Side-chain swaps in a nanobody against quinol monooxygenase

The target is quinol monooxygenase from Amycolatopsis.

Target sequence: MTVAQIAYIRPKAGKEAEVEQLLRGLVDAARQEEGTLLYLLNKREDEFVFYEMFADLDALKVHSGNDALRGLVARADELLEGGITVDKVSYIDGAGRFN

Starting nanobody, numbered sequentially along the chain: DVQLVESGGGLVQAGGSLRVSCAASGRTDDILLVGWFRQAPGKEREFVAAIFLISEVTYYADSVKGRFTISRDSAKNTVYLQMNSLKPEDTAVYYCAAVESGRRFTLKRPDTYDYWGQGTQVTVSS

Structure prediction before any mutation:
């Protein structure tokens, strides 16, 4: 069963560039994960937003254990305003084209 | 409306082992993760360990790595903390706490946890 979630990450003032670099590292790790179907890094005013899809629960477990993500979670108090938000959502349907 | 109840605390000799439990009831479907904190007299609550309930990814404070193991039994809605090689400095009230999905959190900060148990006393004698 496909697993979907949305994550929100707000850097502390002065940490924006460092946080973006770390989040790009998460995307790099996701590129190596066969079960990570979608991992989109987006930004609004003062917050980064991930749209994430995984092939199944095992794929989520692999992603959740990767070193880049574990590193970010470990440093959240240092780098982030208030921490991380993860919204669990139910996948219904989707379409995508990437070149 | 989530309720968390700790159990399994007690007195144990240094070098010994103890397992504490955190049983969850109520609207538990929305819980993202469970963490254990501890508080010694005159000290602030400190992070011990956490587990994300679905992925089962775990995190530990440096002071307990290699000695403590957090795990869960999804059939019983229960999270365990197995504490081995206990030291007198592990003496504290141990609290379990939970973060709801969609809430902003930082694993190590108690003020980001939405629900708390009453605590269970662990005393390690020398």
């Amino acid at each position: 069963m496909t697993v979907a979630q949305i994550a929100y990450i707000r850097p502390k003032a002065g940490k924006e560039a460092e946080v973006e670099q770390l989040l790009r590292g998460l995307v790099d790790a996701a590129r190596q994960e066969e079960g990570t179907l979608l991992y989109l890094l987006n930004k609004r005013e003062d917050e980064f937003v991930f749209y994430e899809m995984f092939a199944d629960l095992d794929a989520l477990k692999v992603h959740s254990g990767n070193d880049a993500l574990r590193g970010l979670v470990a440093r959240a108090d240092e780098l982030l305003e208030g921490g991380i938000t993860v919204d669990k959502v139910s996948y219904i349907d989707g379409a995508g084209r990437f070149n | 409306d989530v309720q968390l109840v700790e159990s399994g605390g007690g007195l144990v000799q240094a070098g010994g082992s103890l397992r504490v439990s955190c049983a969850a009831s109520g609207r538990t479907d929305d819980i993202l993760l469970v963490g254990w904190f501890r508080q010694a007299p005159g000290k602030e609550r400190e992070f011990v360990a956490a587990i994300f309930l679905i992925s089962e990814v775990t995190y530990y404070a440096d002071s307990v790595k290699g000695r403590f193991t957090i795990s869960r039994d999804s059939a019983k809605n229960t999270v365990y903390l197995q504490m081995n090689s206990l030291k007198p400095e592990d003496t504290a009230v141990y609290y379990c706490a939970a973060v709801e999905s969609g809430r902003r959190f930082t694993l190590k900060r108690p003020d980001t946890y939405d629900y708390w148990g009453q605590g269970t006393q662990v005393t390690v004698s020398s």

All structures and binding effects here are computed predictions, with no experimental measurements behind them.

Once T58H/T112S is made in the nanobody, the predicted interaction with the target is undermined. In CDR2, position 58 hydrogen bonds to target R70 through its backbone, so histidine keeps that bond. In CDR3, S112 loses a faint contact with target G82. Small gains appear elsewhere, so the contacts do not explain the decline. Neither swap is kept.

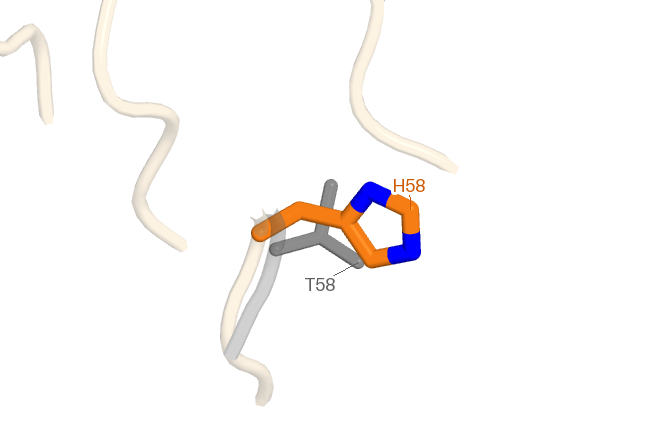
T58H, with the old side chain gray and the new one orange; target residues, blue in close-ups, are too distant to be drawn here. Dashes in these pictures mark polar contacts in a single prediction; the text follows the consensus of the predictions, so the two can differ.

Against the starting design, G102Y/R104Y is predicted to make a poorer binder. In CDR3, Y102 keeps its backbone bond with target V86 and reaches D87, while Y104 trades a salt bridge with target E47 for a hydrogen bond. Binder S101 loses its bonds to the target backbone at V86 and K88, and binder I54 leaves target L57. Two added rings may unsettle the fit, and both are dropped.

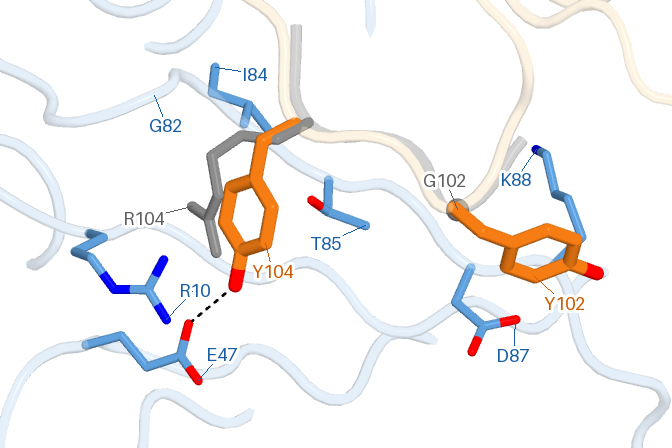
G102Y/R104Y beside target R10, E47, G82, I84, T85, D87 and K88.

Per the model, E56W probably impairs recognition of the target. Tryptophan lies against K61 on a target helix, which the CDR2 glutamate only grazes, but binder I54 loses target L57. The new contact may not repay the cost of accommodating a large ring, and E56 stays.

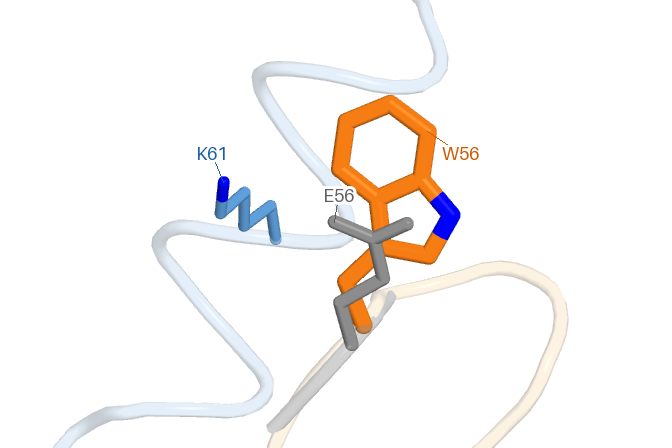
E56W beside target K61.

With R103Q/R104Y, the modelled interaction is about the same as in the starting design. Position 103 still just brushes target I84 and T85. Y104 again gives up the salt bridge to target E47 for a hydrogen bond and settles against I84 and T85. Elsewhere, binder E56 pairs with target K61 while binder I54 leaves target L57. Gains and losses may cancel, and the starting design stands.

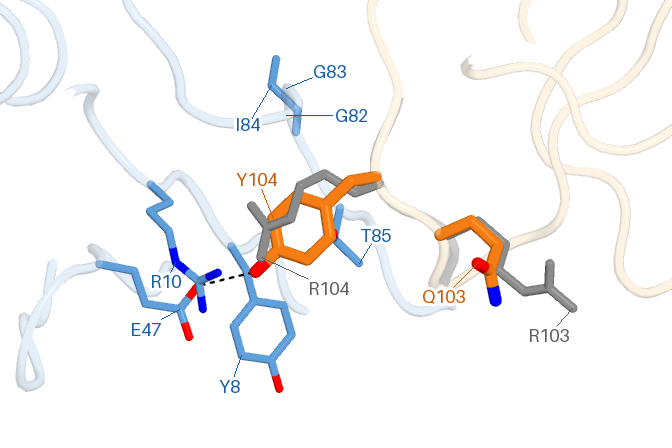
R103Q/R104Y among target Y8, R10, E47, G82, G83, I84 and T85.

Compared with the starting design, I54E/R103G is predicted to give a better binder. E54 retains isoleucine's contact with target L57, adds L60 and forms a salt bridge with K88. Glutamate plausibly suits this spot because its carbon stem can meet leucines while its tip meets lysine. G103 touches the target only lightly. Binder L32 gains target K88, though binder S101 loses its bond to target V86. Both swaps carry forward, their separate contributions unknown.

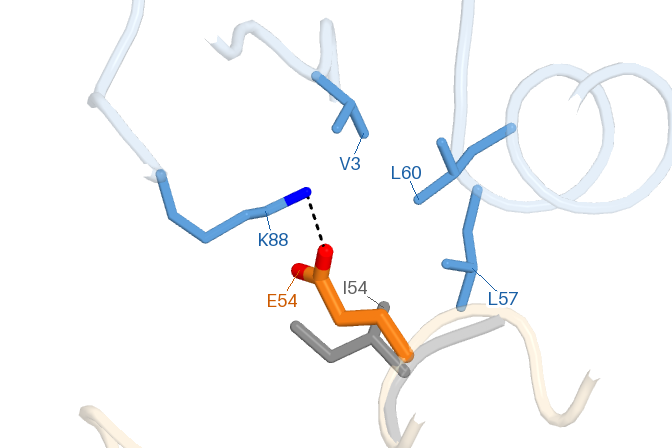
I54E among target V3, L57, L60 and K88.

According to the model, S101R/F105Y probably impairs recognition severely relative to the best design so far. R101 still touches target K88 but lacks serine's hydrogen bond to its backbone, and binder L32 loses target V86 and K88. Y105 keeps phenylalanine's contacts with target I84. A long, positive side chain may sit badly beside the target's lysine, although either swap could contribute. Both are discarded.

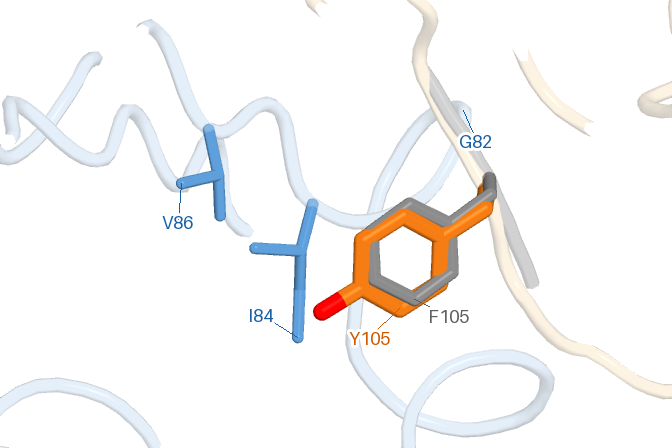
F105Y beside target G82, I84 and V86.

Once S55D/R104S is made, the predicted interaction is badly undermined. Beforehand, S55 rests against target L60 and K61, and R104 against target G82 and G83. The candidate cannot be placed reliably on the target, so there are no new contacts to explain the result, and it is set aside.

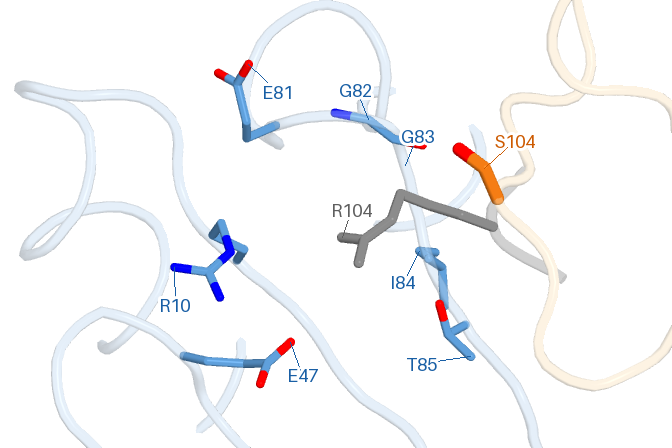
R104S, laid onto the earlier design's pose, with target R10, E47, E81, G82, G83, I84 and T85.

Against the best design so far, S101N/T106V is expected to bind better. N101 preserves the hydrogen bond to the backbone of target K88 and also reaches D87. V106 stays against target D77 but leaves A76, and binder F105 gains target V86. Asparagine seems to offer extra reach without sacrificing the bond, but the credit belongs to the pair, and both are kept.

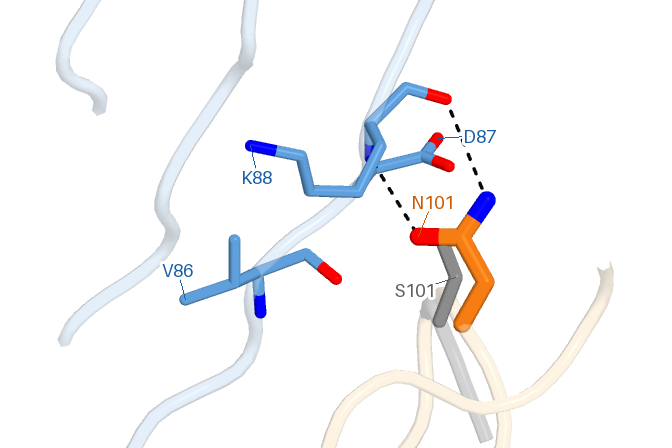
S101N beside target V86, D87 and K88.

Per the model, Y59F/F105Y probably weakens recognition. F59 keeps the ring's contacts with target R70 and V73. Y105 holds its backbone bond with target I84 but loses V86. An added hydroxyl may suit that nonpolar patch poorly, though removing one at binder position 59 could matter too. Neither swap is adopted.

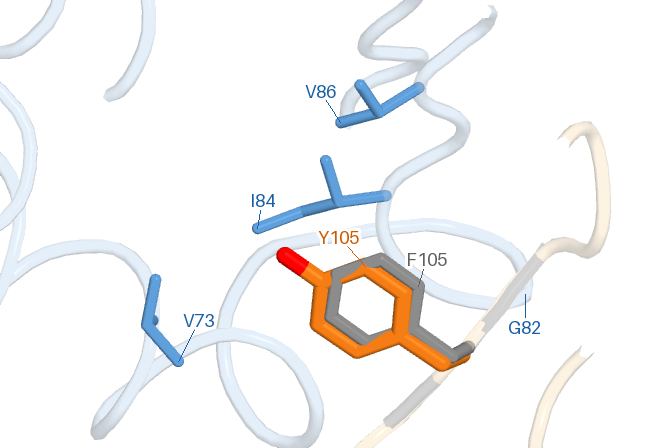
F105Y among target V73, G82, I84 and V86.

With S55N/G103S in place, the computed interaction is much weaker. N55 keeps target L60 and K61 and adds a hydrogen bond to S64, while S103 remains marginal and binder F105 loses target V86. CDR3 may need glycine's backbone freedom here, but the contacts hardly explain so large a drop. The pair is rejected.

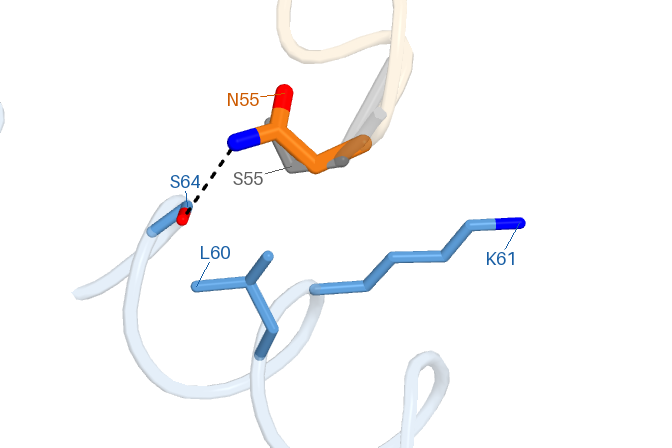
S55N beside target L60, K61 and S64.

Relative to the best design so far, V57T/T58W is predicted to leave binding about unchanged. Threonine, similar in shape to valine, still meets target S64. W58 keeps the backbone bond to target R70 and now leans on that residue too, apparently to little effect. The swaps are not retained.

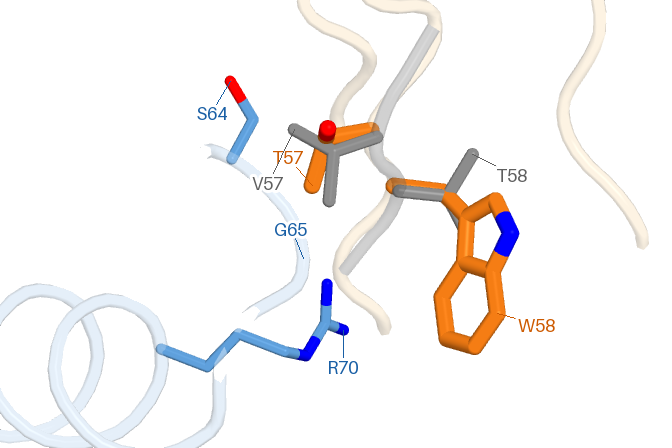
V57T/T58W beside target S64, G65 and R70.

The model suggests that E56I probably leaves recognition intact. Isoleucine turns a glancing contact with target K61 into a closer one, as tryptophan does. Neither improves the prediction, so covering this lysine seems to offer little, and E56 stays.

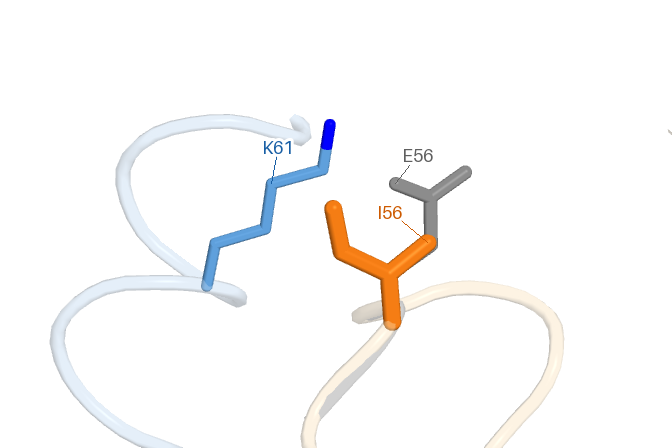
E56I beside target K61.

Once N101G/V106E is made, the modelled interaction is sharply undermined. Lacking a side chain, G101 loses target D87 and K88. E106 shifts from target D77 to G83, and binder R109 loses its salt bridge with that aspartate. Repulsion between the two acids may compound the loss at position 101. Both swaps are dropped.

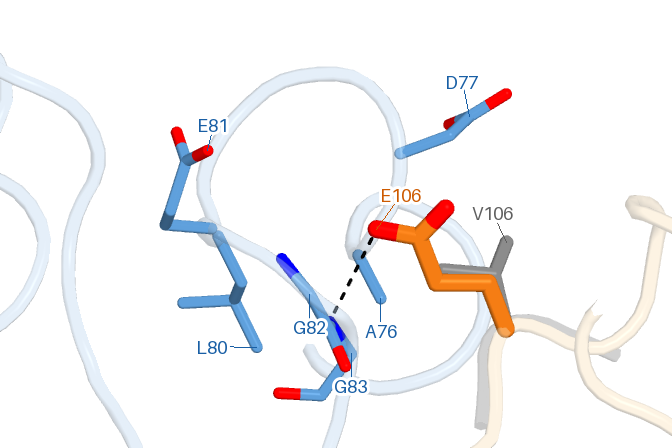
V106E among target A76, D77, L80, E81, G82 and G83.

Against the best design so far, F105I/V106W is predicted to make a poorer binder. I105 preserves the contacts with target I84 and V86. W106 adds a hydrogen bond to target D77 and spreads over G82 and G83, but binder R109 again loses its salt bridge. The bulky ring may displace a more valuable partner, and the candidate is discarded.

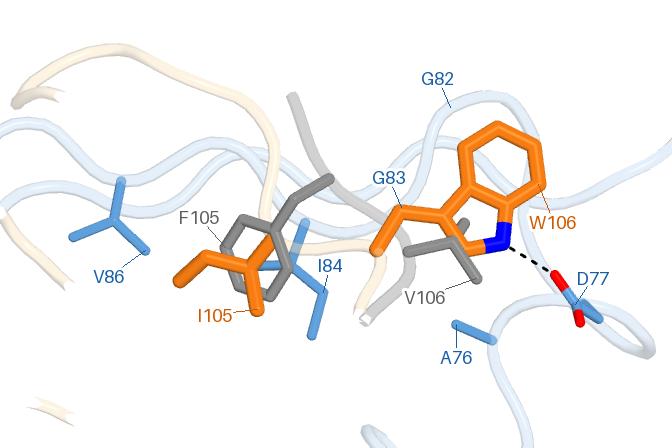
F105I/V106W among target A76, D77, G82, G83, I84 and V86.

Per the model, R104Q probably enhances recognition. Arginine forms a salt bridge with target E47 but also sits near the positive R10. Neutral glutamine gives up both the bridge and the repulsion, while keeping a hydrogen bond to the backbone of target E81 and contact with G82 and G83. Charge relief with this fit preserved is a plausible reason, since the earlier pairs containing neutral tyrosine or serine bring no gain. R104Q carries forward.

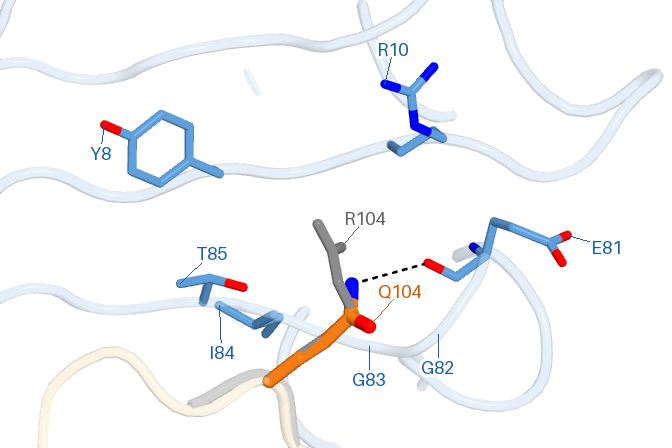
R104Q among target Y8, R10, E81, G82, G83, I84 and T85.

After Y59P, the predicted interaction is greatly weakened. Proline loses the ring's contacts with target R70 and V73. Binder T58 also loses its backbone bond to target R70, and binder F105 leaves target V86. Proline's constrained backbone probably distorts this stretch of CDR2, and the swap is rejected.

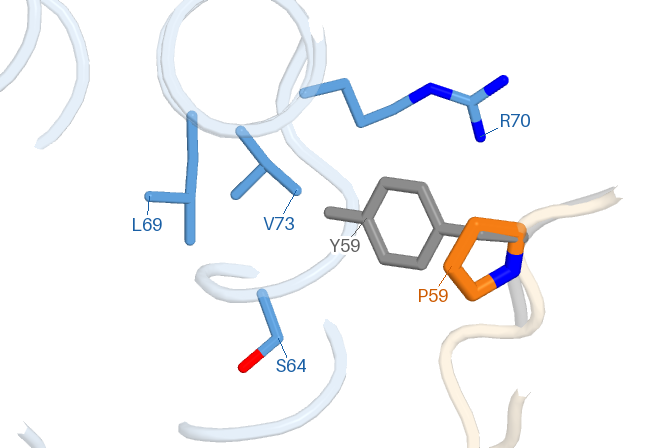
Y59P beside target S64, L69, R70 and V73.

Compared with the best design so far, Y59N is expected to bind less well. Asparagine only skims target R70 and misses V73, though the backbone bond from binder T58 survives. This milder setback suggests that losing the ring is costly in itself and that proline adds a backbone penalty. Y59 stays.

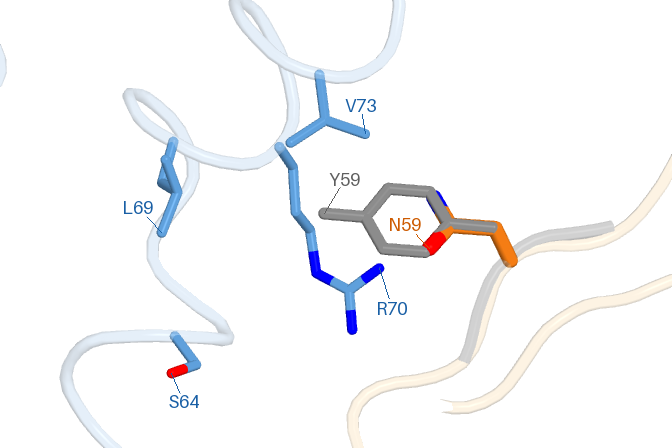
Y59N beside target S64, L69, R70 and V73.

The best design overall carries I54E/S101N/R103G/R104Q/T106V. It is predicted to bind far better than the starting nanobody, with a confidently modelled interface.

Final sequence: DVQLVESGGGLVQAGGSLRVSCAASGRTDDILLVGWFRQAPGKEREFVAAIFLESEVTYYADSVKGRFTISRDSAKNTVYLQMNSLKPEDTAVYYCAAVENGGQFVLKRPDTYDYWGQGTQVTVSS

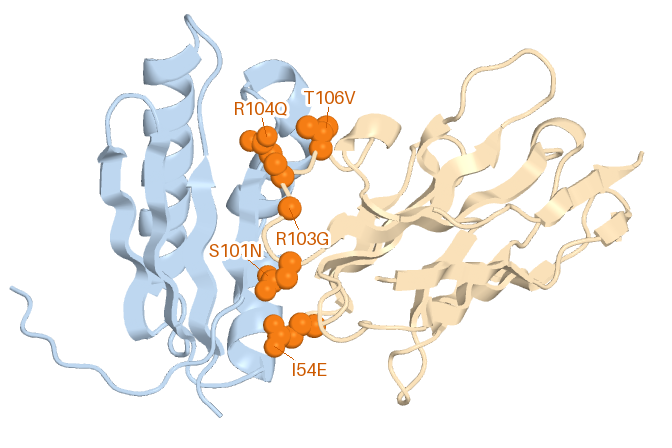
The final complex, with the target pale blue, the binder pale orange and side chains that differ from the start as orange spheres.

The predictions favor a CDR3 that follows the target strand from I84 to K88, held by backbone bonds from binder G102 and F105, with L32 of CDR1 alongside. They prefer a compact hydrogen-bonding side chain at 101, glycine at 103, neutral glutamine at 104 and phenylalanine at 105, although only the choice at 104 is tested alone. Against the target helix bearing V73 and D77, they favor keeping binder L107 and the positive R109, with a small, uncharged residue at 106.

In CDR2, the predictions favor an acid at 54 facing target K88, serine at 55, an undisturbed backbone at 58 and tyrosine at 59 against target R70 and V73. Extra bulk at binder 56 or 58 brings no predicted benefit. The changes to avoid are those that remove the ring at 59, break the hydrogen bond from 101 to the target backbone, or separate binder R109 from target D77, even when they add contacts of their own.